User: The target is a polyketide cyclase from Nitrosopumilus cobalaminigenes, or possibly one domain of it: MKSFYLCRHSMLDRNDLFEISTNVDNFHNVMPNYFKSMDVIEDNTSEKIVLEKISFLGKTLDVKTKHIVLPPNLHGVFILSGPLSGTSFIENYESDDMGTKIIIQVSLQINGFLKFVPLIEKLISKKMNNVMNEFIISAESFSQRHLFYKS

The starting design is a 79-residue minibinder: MGTLTEEEGIAVLRAAREVARISDEVEDREERVRRVKALFRRLKPSERQSLYNFLKYLAEIFKLPRAIGDLTEADIWED

Structure prediction before any mutation:
């Protein structure tokens, strides 16, 4: 139904930021408040099916997702189950003089009784923006610790 | 309700990769236009709209990819 964009900047090199974002097995350590666990149940050459436990609207939801990683800069995430089933994220990572810009095209699908919640799309959009803010902070913090031990 | 199915979203993602490749690797402007035009014509209308919107947003923000700036509306929507 609704498409919108998330846009953020990071000081990190594109390859470093892309690796942090697409390393599914480690992502719960990067974003522990929002991604409680991520369990890869199918792993093909460019596709992973992941069982995720995520924090959403004060609750933990079990969500199945498909991740498609197209190095060096494209990551697609497709929600396969739950109240947001059919929602997709198409993520583009581009280098610039100051680091990396991230653009995500969000195609939001809301199912079931959640369709009747007033302002649910605005609430979800606000939550996604907060998650992106925390992601940038966490990724930069994670990378700085790594740089001190780079060999 | 949804604007794209899973299969449509994947097609858009892979098409975005191909546009970037054409933009980086093909130096001749007319050949870039030809290849991107052909790529768009292989997509369903919903996929074309999603890809077009995404690339226009990228072009406006980053002036990338140059291949999308070479196209007209007719190049994208006419069969």
């Amino acid at each position: 139904m609704k498409s919108f964009y998330l846009c953020r900047h990071s000081m990190l090199d594109r390859n470093d930021l892309f690796e942090i974002s697409t390393n599914v097995d480690n992502f719960h350590n990067v974003m522990p408040n929002y991604f409680k666990s991520m369990d890869v149940i199918e792993d093909n050459t460019s596709e992973k099916i992941v069982l995720e436990k995520i924090s959403f609207l004060g609750k933990t939801l079990d969500v199945k997702t498909k991740h498609i990683v197209l190095p060096p800069n494209l990551h697609g995430v497709f929600i396969l189950s739950g109240p947001l089933s059919g929602t997709s994220f198409i993520e583009n990572y581009e280098s610039d003089d100051m680091g990396t810009k991230i653009i995500i095209q969000v195609s939001l699908q809301i199912n079931g009784f959640l369709k009747f919640v007033p302002l649910i799309e605005k609430l979800i959009s606000k939550k996604m923006n907060n998650v992106m803010n925390e992601f940038i902070i966490s990724a930069e913090s994670f990378s700085q610790r790594h740089l001190f031990y780079k060999s | 309700m949804g604007t794209l199915t899973e299969e449509e979203g994947i097609a858009v993602l892979r098409a975005a990769r191909e546009v970037a490749r054409i933009s980086d690797e093909v130096e001749d402007r007319e050949e870039r236009v030809r290849r991107v035009k052909a790529l768009f014509r292989r997509l369903k209308p919903s996929e074309r709209q999603s890809l077009y919107n995404f690339l226009k947003y990228l072009a406006e923000i980053f002036k990338l990819p140059r291949a999308i700036g070479d196209l007209t509306e007719a190049d994208i929507w006419e069969d």

Where does it sit?

Advisor: It lies across the target's strands. Binder helix 1 covers the target's Ile68, Leu70, Leu74, Phe78 and Ile90, while helix 3 reaches the target's Tyr5, Asn92, Ile103 and Gln105. All the structures and binding outcomes here come from computation, and none is an experimental measurement.

User: What happens with tryptophan in place of the binder's Gly9?

Advisor: Predicted binding is reduced. Gly9, in helix 1, only grazes the target's Phe78 and Ile90, and the candidate has no reliable pose. There is probably too little room for so large a ring.

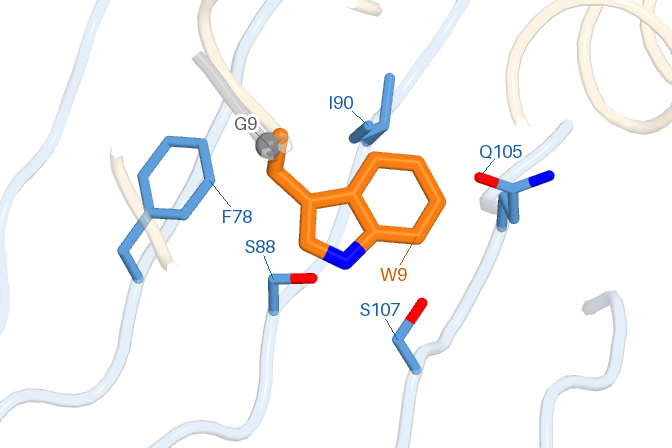
Tryptophan (orange) in place of Gly9 (gray), overlaid on the earlier pose, with the target's Phe78 and Ile90 among the blue residues. The close-ups each come from a single predicted structure, whose polar contacts are dashed; the description keeps to bonds found in a majority of the models.

User: And asparagine in place of Leu13?

Advisor: That reduces predicted binding. Leu13 rests on the target's Ile68, Leu70, Leu74 and Gly76, whereas the candidate cannot be placed with confidence. A polar amide likely suits this oily patch poorly.

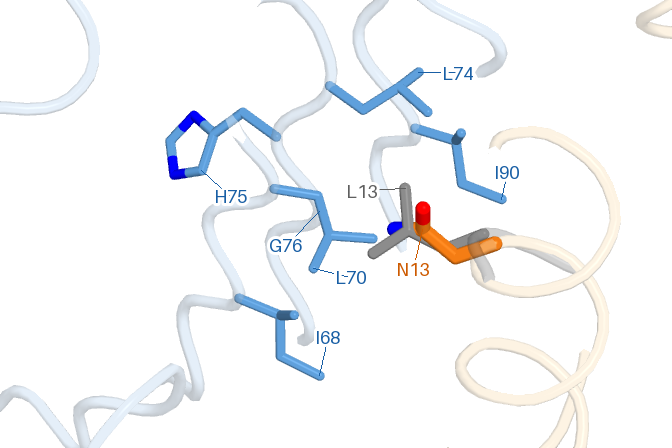
Asparagine in place of Leu13, overlaid on the earlier pose near the target's Ile68, Leu70 and Leu74.

User: What about proline in place of Val12?

Advisor: Predicted binding is reduced, with no dependable pose. Val12 leans on the target's Ile90. Proline lacks a backbone hydrogen-bond donor and may distort helix 1, so this says little about valine's own contribution.

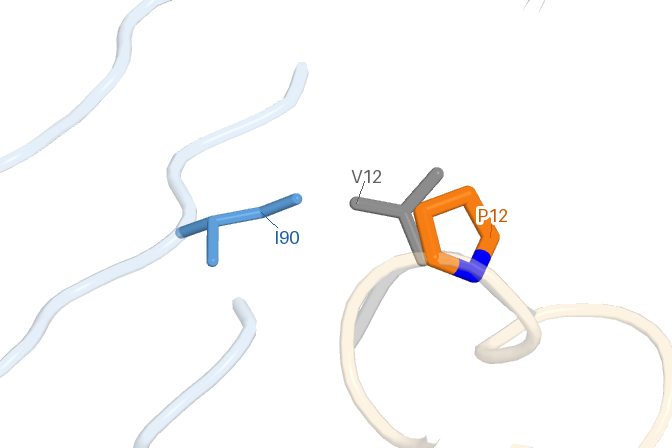
Proline in place of Val12, overlaid on the earlier pose beside the target's Ile90.

User: How does leucine in place of Glu6 fare?

Advisor: Predicted binding is greatly improved. Glu6, early in helix 1, forms a salt bridge with the target's Lys66 and touches its Leu80. Leucine gives up the bridge and packs against the target's Phe78 and Leu80, suggesting that nonpolar cover is worth more here. The binder's Arg14 also gains a salt bridge with the target's Glu47. This candidate becomes the working design.

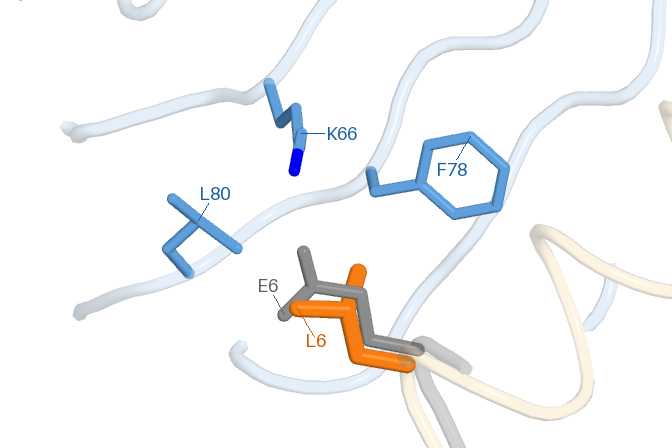
Leucine in place of Glu6, with the target's Lys66, Phe78 and Leu80.

User: What does serine in place of Arg14 do?

Advisor: It reduces predicted binding sharply. The bridge to the target's Glu47 disappears, and serine merely brushes the target's Leu70. The binder's Leu13 also loses the target's Phe78 and Ile90, so the long, charged arginine may help seat the helix.

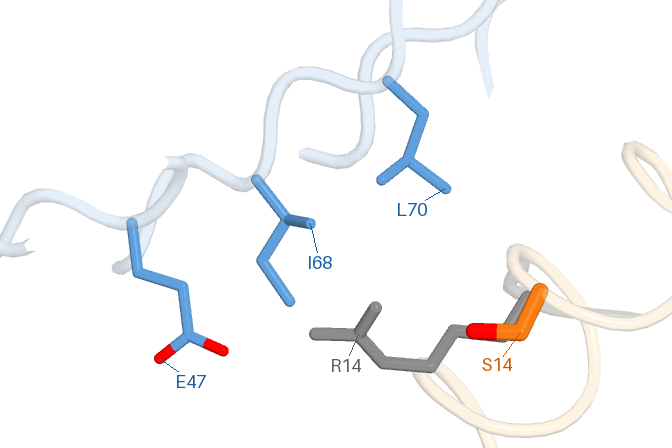
Serine in place of Arg14, with the target's Glu47, Ile68 and Leu70.

User: And threonine in place of Leu13?

Advisor: Predicted binding is greatly reduced. In the working design, Leu13 also reaches the target's Phe78 and Ile90, but with threonine the pose is uncertain. Shorter and partly polar, it presumably cannot fill the same space.

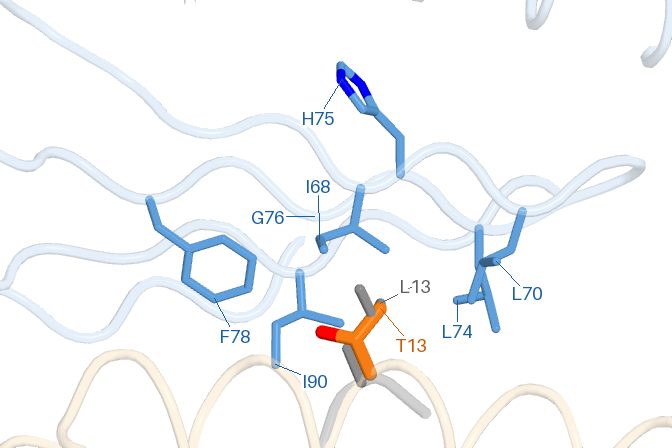
Threonine in place of Leu13, with the target's Ile68, Leu70, Phe78 and Ile90.

User: What about glutamine in place of Ala20?

Advisor: Predicted binding is improved. Ala20, farther along helix 1, makes no lasting contact, while glutamine reaches the target's Asn73 and hydrogen-bonds to it. That amide pairing plausibly outweighs a little packing lost elsewhere. The working design takes this substitution.

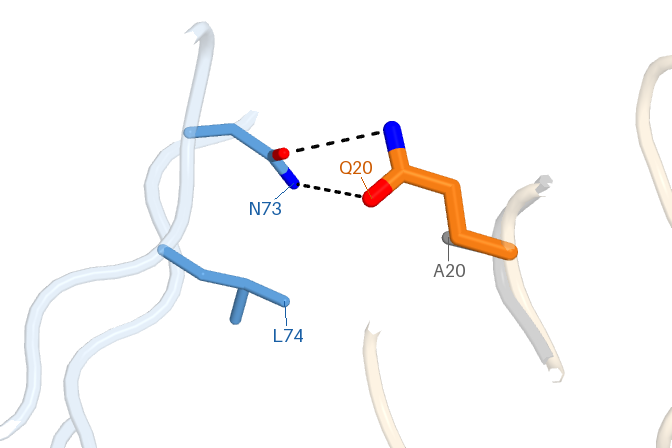
Glutamine in place of Ala20, with the target's Asn73 and Leu74.

User: Suppose helix 3 has glutamate in place of Ser50 and isoleucine in place of Leu58?

Advisor: Together they reduce predicted binding. Glutamate keeps serine's hydrogen bonding to the target's Gln105 and adds a bond to its Ser3. Isoleucine, like leucine, lies against the target's Asn92 and Ile103. These contacts don't explain the decline, and neither substitution can be singled out.

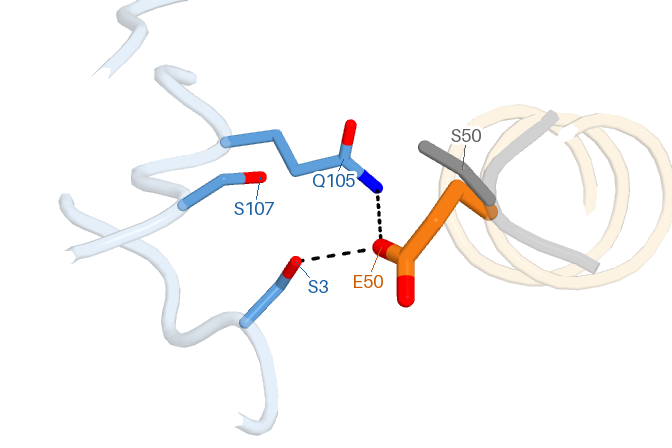
Glutamate in place of Ser50, with the target's Ser3, Gln105 and Ser107.

User: And glutamine in place of Ile10, with phenylalanine in place of Tyr57?

Advisor: Predicted binding is reduced for the pair. Glutamine retains isoleucine's contacts with the target's Lys66, Ile68 and Phe78 and adds a hydrogen bond to that lysine. Phenylalanine, like tyrosine, meets the target's Tyr5 and Ile103. An amide against nonpolar residues may be costly, but the missing tyrosine hydroxyl could also matter.

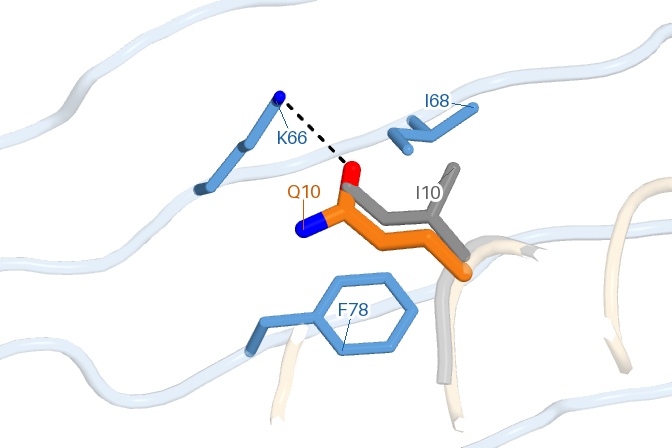
Glutamine in place of Ile10, with the target's Lys66, Ile68 and Phe78.

User: How about threonine in place of Ile10, with glutamine in place of Arg17?

Advisor: This combination reduces predicted binding. Of isoleucine's target partners, threonine keeps only Ile68. Glutamine still touches the target's Leu70 and Leu74, but lacks arginine's hydrogen bonds to the target's Asn73 and to the backbone of its Leu70 and Pro71. Either loss could be responsible.

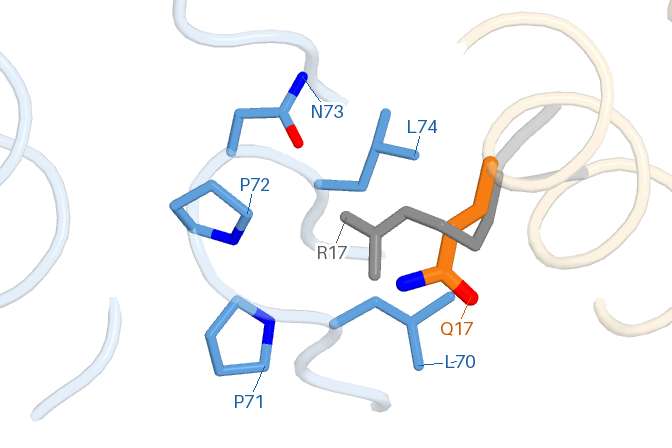
Glutamine in place of Arg17, with the target's Leu70, Pro71, Asn73 and Leu74.

User: What comes of valine in place of Thr3, with asparagine in place of Ile61?

Advisor: Predicted binding is essentially unchanged. In the binder's opening loop, valine trades threonine's hydrogen bond to the target's Gln109 for contact with its Met1. In helix 3, Ile61 hardly meets the target's Lys101, while Asn61 makes a backbone hydrogen bond with it and touches the target's Ile103. The working design stays as it is.

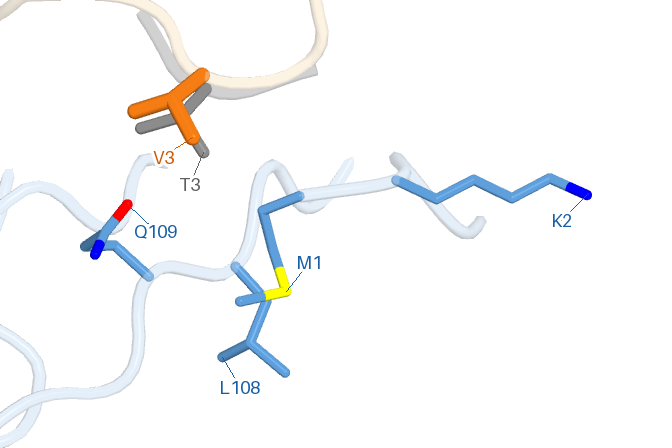
Valine in place of Thr3, with the target's Met1, Leu108 and Gln109.

User: And valine in place of Thr3 alone?

Advisor: Again predicted binding is about unchanged, so valine is not kept. It touches the target's Met1 and Gln109 without threonine's hydrogen bond, which appears dispensable. By comparison, Asn61 seems to add little in the previous candidate.

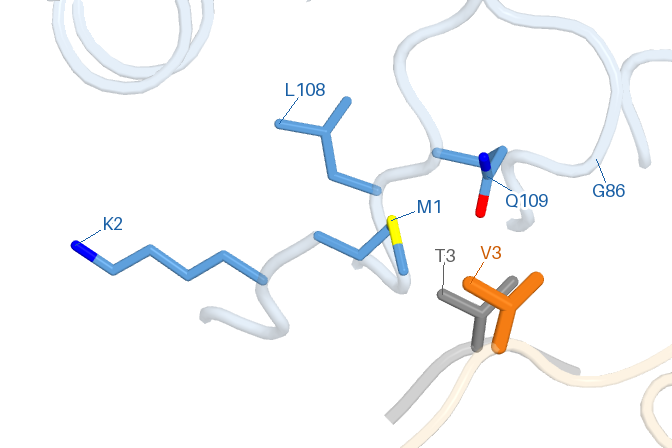
Valine in place of Thr3, near the target's Met1, Lys2 and Gln109.

User: What about methionine in place of Ala16, with asparagine in place of Ile61?

Advisor: Predicted binding is improved, and both enter the working design. Like alanine, methionine only skims the target's Leu74, though it also approaches its Asn92. Asn61 has no persistent contact here. Meanwhile, the binder's Gln20 gains packing on the target's Leu74 and a hydrogen bond to its Glu94. The benefit may be indirect, and with methionine untested alone, the credit stays with the pair.

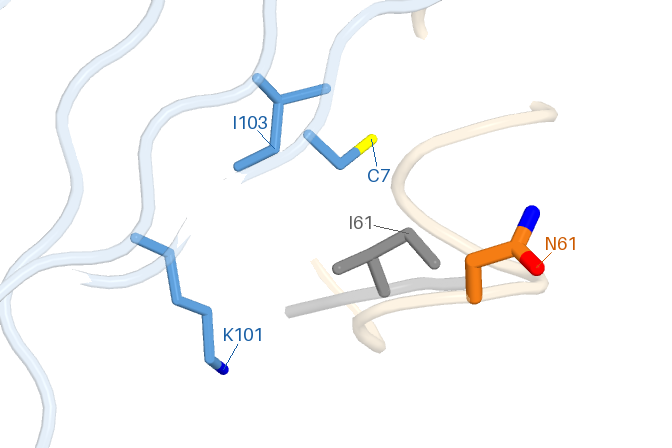
Asparagine in place of Ile61, with the target's Cys7, Lys101 and Ile103.

User: And lysine in place of Ile10?

Advisor: Predicted binding is reduced. Lysine forms a salt bridge with the target's Glu47, but loses contact with its Phe78 and puts positive charge near its Lys66. Repulsion and poorer packing probably outweigh the bridge. A preference for nonpolar bulk would fit the glutamine and threonine candidates too.

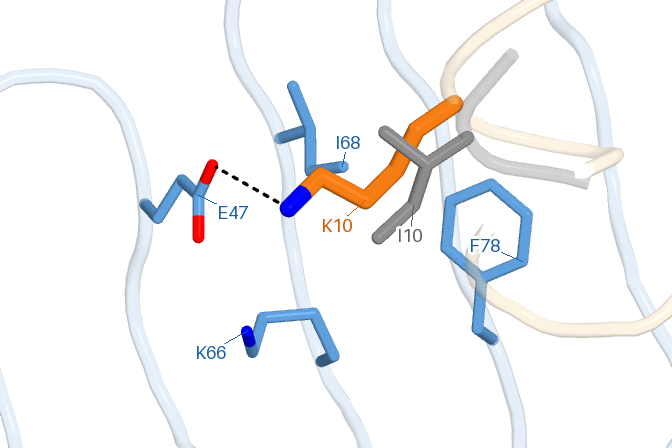
Lysine in place of Ile10, with the target's Glu47, Lys66, Ile68 and Phe78.

User: What does leucine in place of Phe62 do?

Advisor: It leaves predicted binding practically unchanged and is not adopted. Phe62, in the loop after helix 3, lies against the target's Lys101 and Ile103. Leucine preserves both contacts and adds the target's Glu94, so an aromatic ring seems unnecessary.

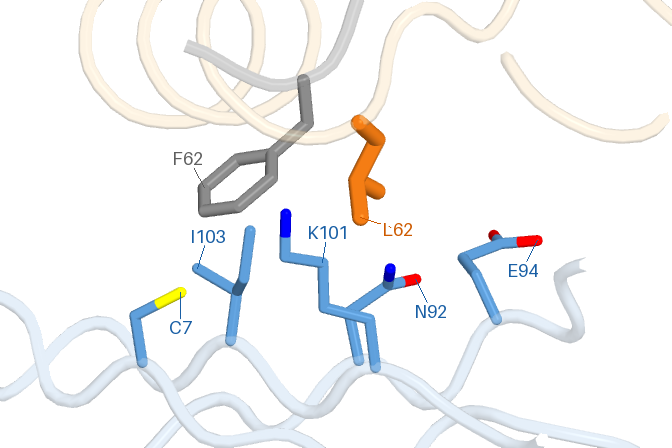
Leucine in place of Phe62, with the target's Glu94, Lys101 and Ile103.

User: How does histidine in place of Leu58 fare?

Advisor: Predicted binding is improved. Leucine packs against the target's Ile103, and histidine does so while also hydrogen-bonding to its Asn92. A ring bearing polar nitrogens likely suits this boundary between oily and polar surface. Histidine joins the working design.

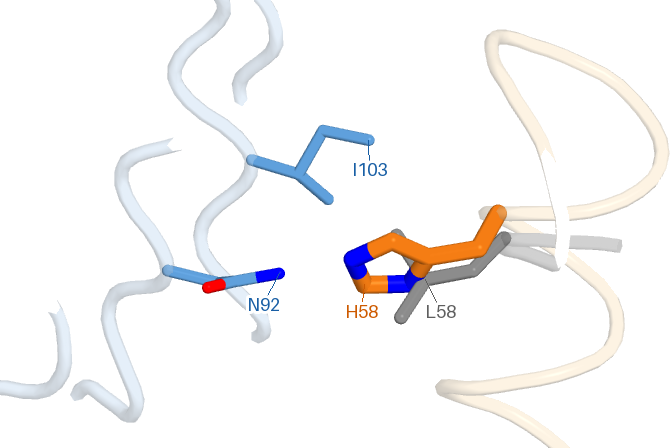
Histidine in place of Leu58, with the target's Asn92 and Ile103.

User: And glutamine in place of Phe62?

Advisor: That substitution reduces predicted binding. Phe62 now rests on the target's Glu94, Asp96 and Lys101, while glutamine holds no stable contact. Since leucine is tolerated, the position seems to need a nonpolar group, perhaps to lie along the carbon stems of those charged side chains.

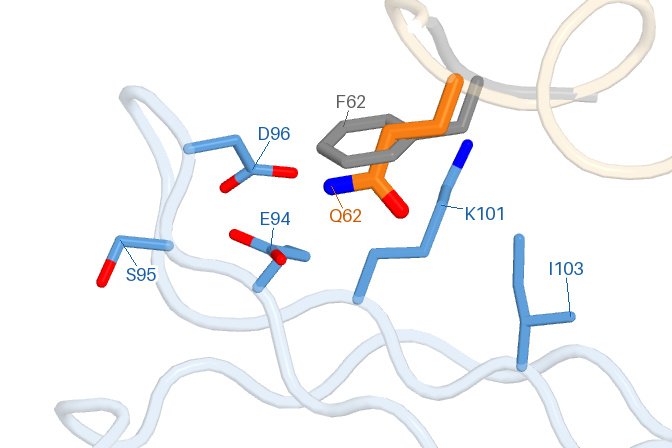
Glutamine in place of Phe62, with the target's Glu94, Asp96 and Lys101.

User: What about serine in place of Leu13?

Advisor: Predicted binding is much reduced. Leucine sits against the target's Ile68, Leu70, Gly76 and Phe78, and the serine candidate has no trustworthy pose. As with asparagine and threonine, a smaller, more polar side chain probably leaves this hydrophobic patch unsatisfied.

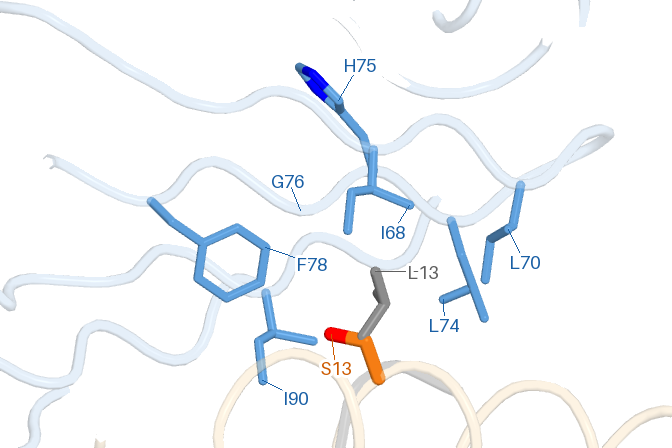
Serine in place of Leu13, overlaid on the earlier pose near the target's Ile68, Leu70 and Phe78.

User: Which design comes out best overall?

Advisor: The one with leucine in place of Glu6, methionine in place of Ala16, glutamine in place of Ala20, histidine in place of Leu58 and asparagine in place of Ile61. Its predicted binding is greatly improved over the start, and its interface is modelled with confidence.

Its sequence is: MGTLTLEEGIAVLRAMREVQRISDEVEDREERVRRVKALFRRLKPSERQSLYNFLKYHAENFKLPRAIGDLTEADIWED

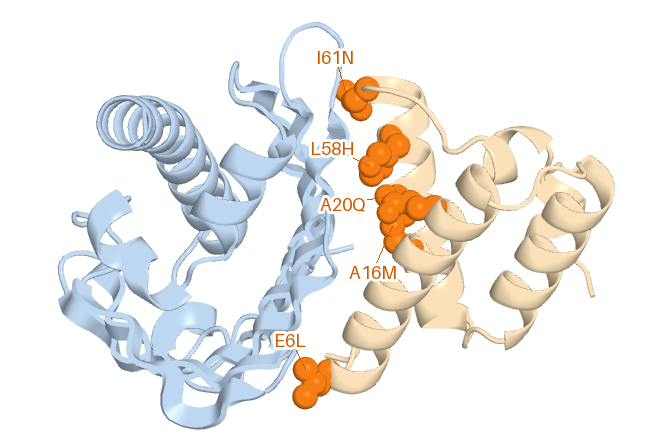
The final complex, with the target pale blue, the binder pale orange and the side chains that differ from the start as orange spheres.

User: So what does this target want from a binder?

Advisor: The predictions favor a nonpolar face on helix 1, with Leu6, Ile10 and especially Leu13 covering the target's Ile68, Leu70, Phe78 and Leu80. Long polar side chains border it: the binder's Arg14 pairs with the target's Glu47, Arg17 bonds to the target's backbone around Pro71, and Gln20 reaches the target's Asn73, Asn92 and Glu94.

On helix 3, the binder's Phe54 and Tyr57 cover the target's Tyr5 and Ile103, though neither is tested alone. The predictions favor a side chain at binder position 58 that both packs and hydrogen-bonds, and a sizeable nonpolar one at 62. They disfavor great bulk at binder position 9, positive charge at 10, proline at 12, small polar residues at 13 or 14, and glutamine at 62.